# A nanobody against a C-type lysozyme inhibitor domain

The surface this nanobody covered in the models was a stretch of β-strands and adjoining loops, where small glycine, alanine and serine residues lay among larger hydrophobic side chains. It belongs to a C-type lysozyme inhibitor domain-containing protein from Metallibacterium scheffleri. The structures and all effects on binding described here came from a prediction model, not from laboratory tests.

Target sequence: MRVDWADNRCAAQTGVGTAKFIWQVAQPVKGSTELYVRSPPGPQTLFAAGGQQGSAVTGAWVQAGQEFTLRTHDGRELAIVRMRYTPCQ

Starting nanobody: EVQLVESGGGLVQPGGSLRLSCAASGRTSSLYTMAWFRQAPGQEREFVAGIMLSYDLPLYADSVRGRFTNSRDNSKNTLYLQMNSLRAEDTAVYYCAASEREGGVFLGGGPGFKYWGQGTLVTVSS

Co-folded model of the target and the binder:
């Protein structure tokens, strides 16, 4: 799973931004792939879904420390990304 | 070229049940995802339940998991939402939505959904 700040922002000035996620699973997937977000220690919330591959763009609510977990429908974790601020230059 | 019409809303007591229907018409063969969203007064529209049509796989918001069941009738292009154990916080206008993309973005009021119904009101009140 690949993630980028979609609005080209360095997030240090406001604390929130927009992110773009792209994923493609190498192994065959039966059913959906599901991308969840949480702000630890809070609960996971379904953000987006796809199949063998997928993409999704968030709204302007992404902060450093939020965790995005890609899972199969049956609960197998495929990837985890913790968001980090890119330094402003 | 895709129209969605919701029905089945009404007044129900807490603990009661209600079944919503969403009839799809037009170019329905282009649809890959259907979902229910709801909006209470003064609140942002939120995801309730969805179905990825290629997999016949239901997806649920945590707040409704175990109480609501998403299903469909392929021969009629109709999506159903069976709502059980209804609570006052389930009071909202319920919208059917559809997308020509497999999957989609659910959080944020369904920004990736192209087609929307006009909604059906569900009121849960004693």

Residues are numbered sequentially along each chain, not by an antibody scheme. Each mutant was built on and compared with the template, the best design up to that point.

## F106L

Binder Phe106, in CDR3, lay against target Leu46, Ala48 and Ala49 and made a main-chain hydrogen bond with target Phe47. Introducing F106L was predicted to lower binding sharply. The mutant could not be placed reliably on the target. Leucine is also hydrophobic, but its branched end probably could not cover this shallow patch as a flat ring did.

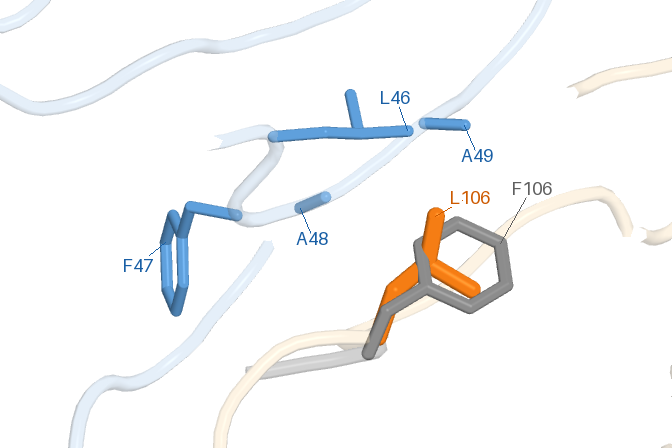
F106L beside target Leu46, Phe47, Ala48 and Ala49, with the old side chain gray, the new one orange and target residues blue. Each close-up shows one of several predicted models, with close polar atoms joined by dashes; some don't hold up in repeat predictions, and the text doesn't count them.

## V105Y

Next door, binder Val105 touched target Phe47 and Ala56. V105Y tended to worsen predicted binding severely, and again no dependable complex emerged. A phenol ring may have been too large for the space that valine filled.

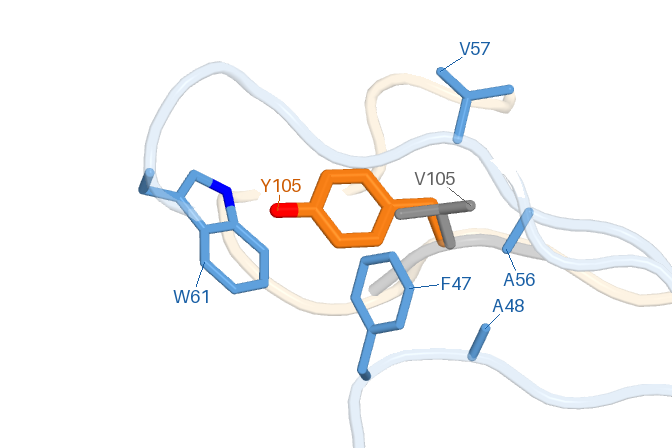
V105Y with target Phe47, Ala48, Ala56, Val57 and Trp61.

## L57T, G104V and G110H

Binder Leu57, in CDR2, rested on target Gly31, Ser32 and His73. In CDR3, Gly104 paired its backbone with target Ala49, while Gly110 made no lasting contact. With all three substitutions made, binding would probably be improved, according to the model, and this mutant became the template.

Thr57 kept the His73 contact and hydrogen-bonded to target Ser32, a natural partner for a small hydroxyl side chain. Val104 kept its backbone bond, and the backbones of His110 and Gly108 now paired with target Val57 and Gly59, respectively. Replacing glycines may have steadied CDR3, but no single substitution could be credited.

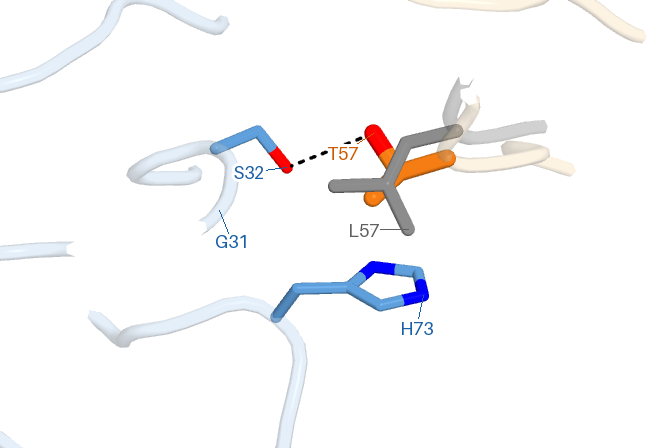
L57T with target Gly31, Ser32 and His73.

## L31I, M52L, P58T and G103V

Binder Leu31, in CDR1, had no regular partner. In CDR2, Met52 lay on target Ser32, Ala49 and Gly50, and Pro58 grazed His73. Gly103, in CDR3, just reached target Ala49 and Gly50. Predicted binding for the mutant seemed stronger than for the template, so all four substitutions were carried forward.

Val103 settled against target Trp23, Gly50 and Gly54, and binder Tyr55 gained a hydrogen bond to the backbone of target Gly51. Leu52 and Thr58 touched only lightly, Ile31 stayed clear, and the backbone bonds of Gly108 and His110 disappeared. Valine plausibly helped by covering surface that the target's glycines left open, though it was not tried alone.

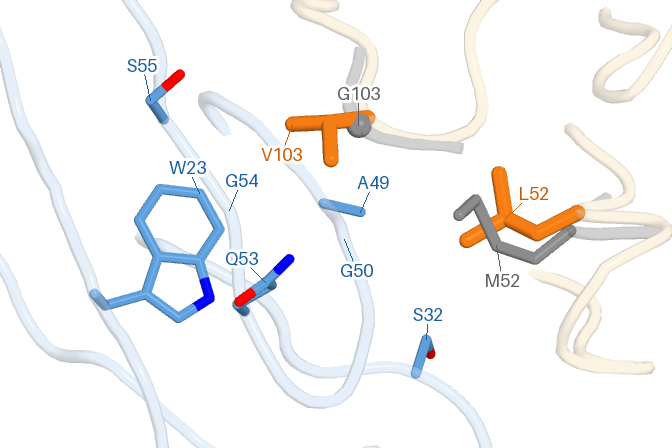
G103V and M52L with target Trp23, Ser32, Ala49, Gly50, Gly51's neighbor Gln53, Gly54 and Ser55.

## Y55T, T57Y and F106I

Binder Tyr55 covered target Gly31, Ser32, Gly50 and Gly51, Thr57 bonded to Ser32, and Phe106 spanned target Leu46 to Ala49. When introduced together, these substitutions badly impaired predicted binding and left no trustworthy placement. Losing the ring at 106 might have been enough, given F106L, but the CDR2 changes could also have contributed.

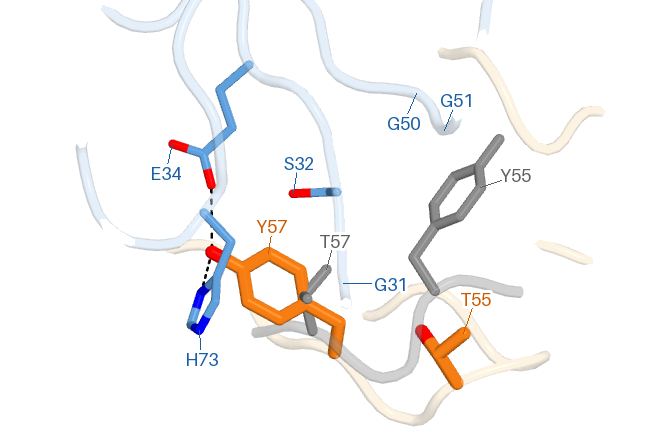
T57Y and Y55T with target Gly31, Ser32, Glu34, Gly50, Gly51 and His73.

## V103P, V104T and F106A

Binder Val103 touched target Trp23, Gly50 and Gly54, Val104 bonded to the Ala49 backbone, and Phe106 lay along that same strand. Next to the template, the mutant was predicted to bind much worse.

The nanobody shifted. Thr104 moved onto target Trp23, Gly54 and Ser55, and binder Val105 took over the bond to Ala49, while Pro103 and Ala106 only brushed the surface. CDR3 seemed to have slipped out of register, perhaps because proline constrained the backbone and alanine offered little anchorage.

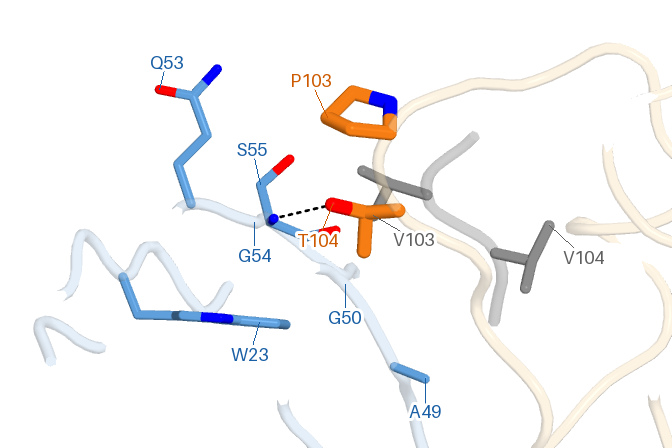
V104T and V103P, with the old binder laid onto the new pose, near target Trp23, Ala49, Gly50, Gln53, Gly54 and Ser55.

## F106S

Binder Phe106 still covered target Leu46 to Ala49. Introducing F106S was predicted to lower binding. Ser106 kept the main-chain pairing with target Phe47 and added hydrogen bonds to the backbone of Leu46 and Phe47, but the ring's packing was gone, and binder Tyr55 lost its bond to target Gly51. Polar bonds apparently could not replace buried nonpolar surface. The contacts did not explain why serine cost less here than leucine had in the starting design.

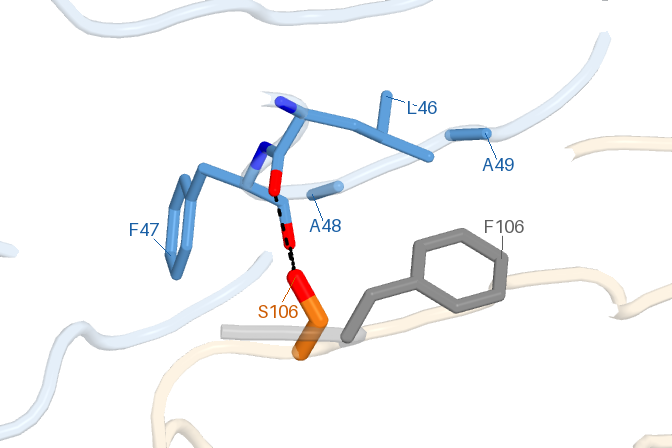
F106S with target Leu46, Phe47, Ala48 and Ala49.

## Y55P, T57L and V105H

Binder Tyr55 and Thr57 held the target loop at Gly31 and Ser32, and Val105 leaned on target Phe47. This combination tended to worsen predicted binding drastically, with no reliable complex to inspect. Leucine at 57 had been compatible with the starting complex, so losing the tyrosine ring or placing a polar ring at 105 seemed the likelier cause.

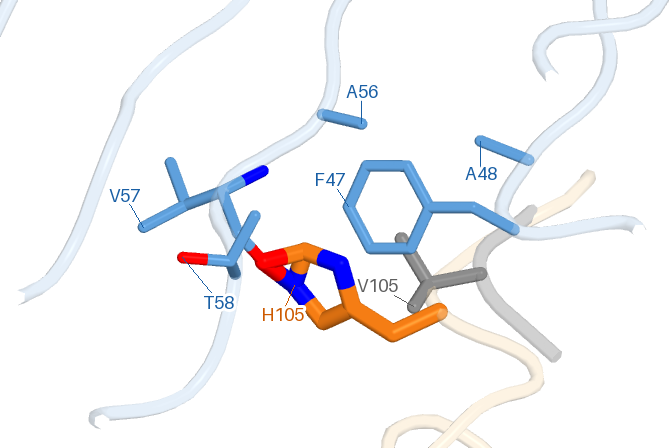
V105H with target Phe47, Ala48, Ala56, Val57 and Thr58.

## L59I, V105I and L107M

Binder Leu59, in CDR2, touched target Glu34 and Leu46, and Val105 touched target Phe47. Leu107 sat among target Thr45, Phe47 and Trp61, its backbone bonded to Phe47. With these conservative substitutions, binding would probably be compromised, the model suggested.

Ile59 kept the same partners, Ile105 added target Ala56, and Met107 reached target Val37. However, the backbone bond at 107 was missing, and binder Val103 left target Trp23. Reaching further was evidently no guarantee of a better fit, though the contacts identified no clear culprit.

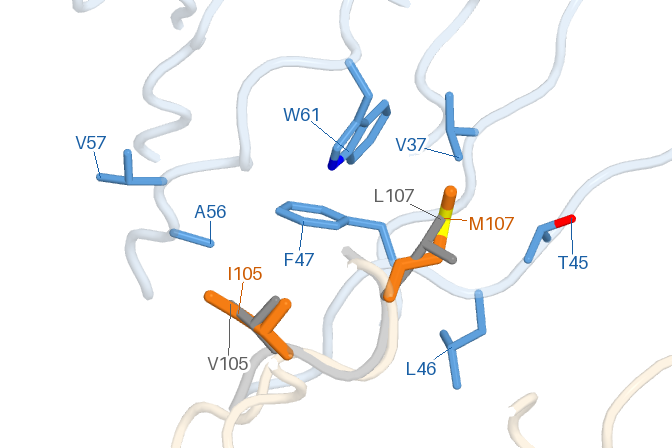
L107M and V105I with target Val37, Thr45, Leu46, Phe47, Ala56, Val57 and Trp61.

## L59Q, V105T, F106E and L107Q

Binder Leu59, Val105, Phe106 and Leu107 formed a hydrophobic cover around target Leu46 and Phe47. Predicted binding for this mutant seemed far weaker than for the template, and the model settled on no credible arrangement. Polar and charged groups would have had to shed water against a surface with few side chains to bond to, which probably explained the loss.

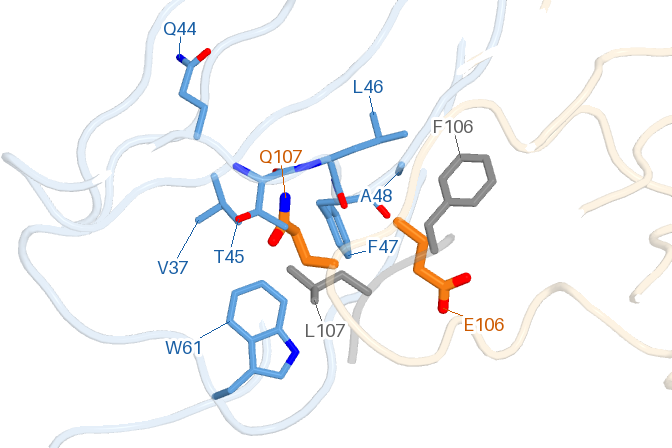
F106E and L107Q, with the mutant laid onto the earlier design's pose, near target Val37, Gln44, Thr45, Leu46, Phe47, Ala48 and Trp61.

## V105Y on the current template

In this background, binder Val105 contacted only target Phe47. When introduced here, V105Y greatly impaired predicted binding. This time a complex could be examined: Tyr105 lay on target Ala48 and Ala56 instead of Phe47, and binder Val103 lost target Trp23. Both backgrounds suggested that the ring could not fit where valine sat.

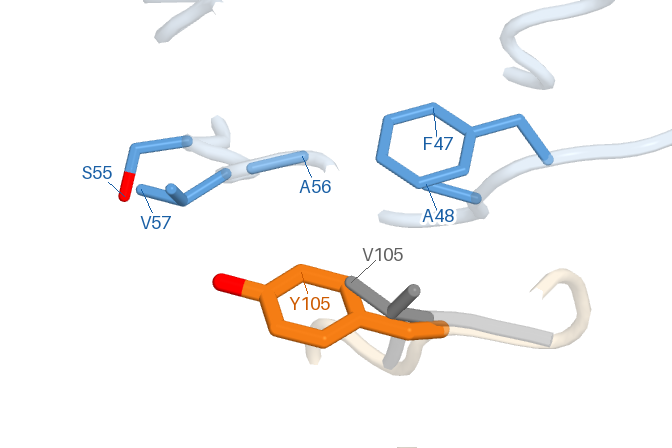
V105Y with target Phe47, Ala48, Ser55, Ala56 and Val57.

## S29F

Binder Ser29, in CDR1, made no consistent contact with the target. Next to the template, the S29F mutant was predicted to bind better, and it became the new template.

Phe29 did not engage the target either. Yet binder Gly108 regained its backbone bonds to target Gly59 and Trp61, and His110 its bond to target Val57, while Val103 lost target Trp23 and Leu107 its bond to target Phe47. The effect was presumably indirect, perhaps through loop packing within the nanobody, but the contacts did not show how.

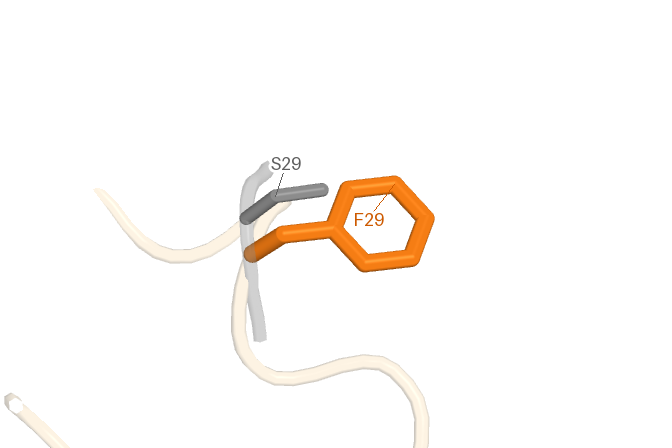
S29F, with no target residue close enough to be drawn.

## F106R

Binder Phe106 remained spread over target Leu46 to Ala49. Introducing F106R was predicted to lower binding steeply. Arg106 kept its contacts with target Phe47 and hydrogen-bonded to the Leu46 backbone, but no longer covered Ala48 or Ala49. The nanobody's own framework Phe47 also lost target Leu46, and Tyr55 its bond to target Gly51. A flexible, charged chain seemed a poor stand-in for the ring.

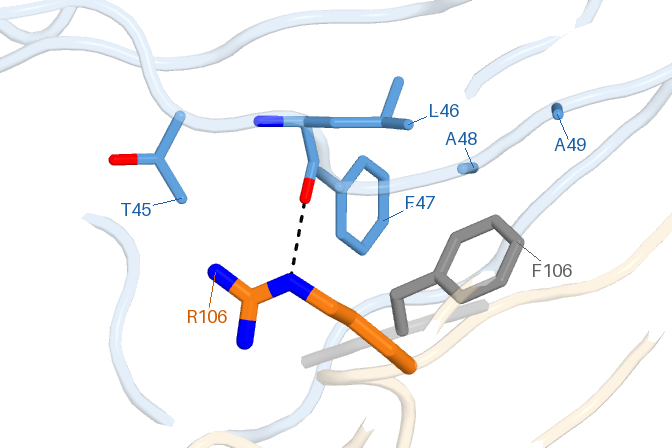
F106R with target Thr45, Leu46, Phe47, Ala48 and Ala49.

## L59G, V103L and G108L

Binder Leu59 touched target Glu34 and Leu46, Val103 lay on target Gly50 and Gly54, and the Gly108 backbone bonded to target Gly59 and Trp61. These substitutions together tended to worsen predicted binding markedly, leaving the placement uncertain. Glycine removed the packing side chain at 59, and the leucines may have crowded close approaches to the target, but these effects could not be separated.

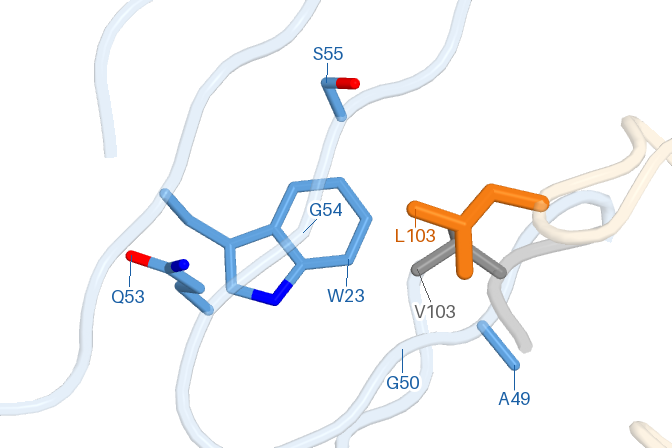
V103L with target Trp23, Ala49, Gly50, Gln53, Gly54 and Ser55.

## T57Y, L59H and L107W

Binder Thr57 bonded to target Ser32, Leu59 touched Glu34 and Leu46, and Leu107 nestled among target Thr45, Leu46, Phe47 and Trp61. With rings at all three positions, binding would probably be weakened, by the model's estimate.

Tyr57 hydrogen-bonded to target Glu34 instead of Ser32, His59 retained only Leu46, and Trp107 reached target Val37 and bonded to the Leu46 backbone. Meanwhile, binder Tyr55 lost its hold on target Gly50 and its bond to Gly51, and framework Phe47 left target Leu46. The added bulk seemed to make new contacts at the expense of existing ones.

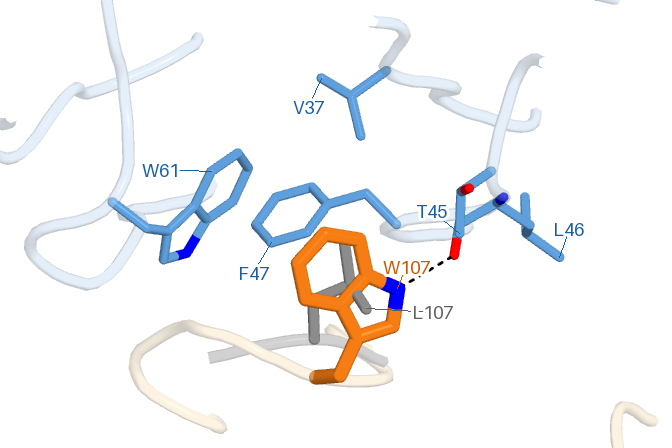
L107W with target Val37, Thr45, Leu46, Phe47 and Trp61.

## L52E, T57I and L107V

Binder Leu52 skimmed target Ser32 and Ala49, Thr57 bonded to Ser32, and Leu107 filled the space beside target Phe47 and Trp61. Predicted binding for the mutant seemed far below the template's, and no convincing complex formed. A charge at the interface, the lost hydroxyl at 57 and the shorter reach at 107 were all plausible causes.

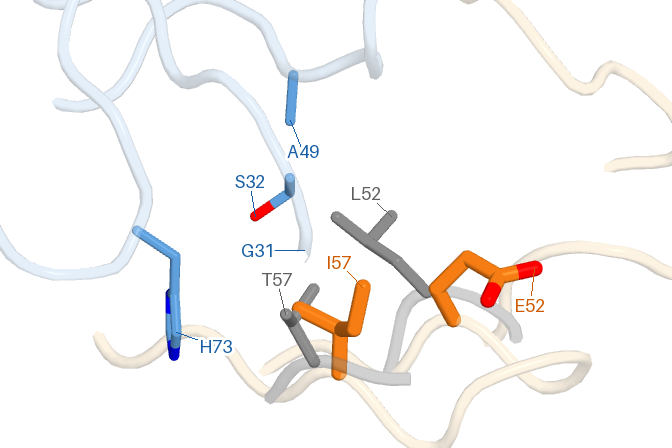
T57I and L52E, with the mutant laid onto the earlier design's pose, near target Gly31, Ser32, Ala49 and His73.

## The final design and what the target favored

The best design was the S29F template, which also carried L31I, M52L, L57T, P58T, G103V, G104V and G110H. It was predicted to bind far better than the starting nanobody, with a confidently modelled interface.

Final nanobody: EVQLVESGGGLVQPGGSLRLSCAASGRTFSIYTMAWFRQAPGQEREFVAGILLSYDTTLYADSVRGRFTNSRDNSKNTLYLQMNSLRAEDTAVYYCAASEREVVVFLGGHPGFKYWGQGTLVTVSS

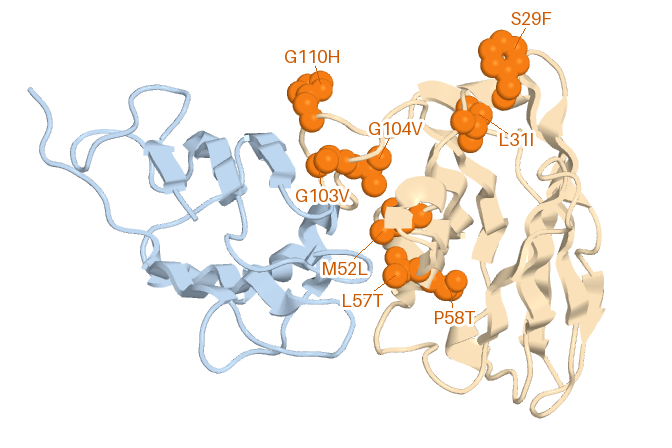
The whole final complex, with the target pale blue, the binder pale orange and side chains that differ from the start as orange spheres.

The predictions favored a hydrophobic CDR3 laid along the target strand from Thr45 to Gly50, secured by backbone bonds from binder residues 104, 106, 108 and 110. The clearest preferences, supported by single substitutions, were phenylalanine at 106 and compact valine rather than tyrosine at 105. Phe29 also helped, apparently indirectly.

Evidence for the rest came from combined substitutions and was less certain. In CDR3, it favored valine at 103 over the target's glycines, leucine at 107 beside target Phe47 and Trp61, and glycine at 108. In CDR2, it favored the Tyr55 ring against the glycine-rich loops, a small hydroxyl at 57 for target Ser32, and Leu59 joining framework Phe47 on target Leu46. The predictions argued against giving up the ring at 106, putting polar or charged groups on the hydrophobic patch, and adding bulk at 105 or 107 simply to reach more of the target.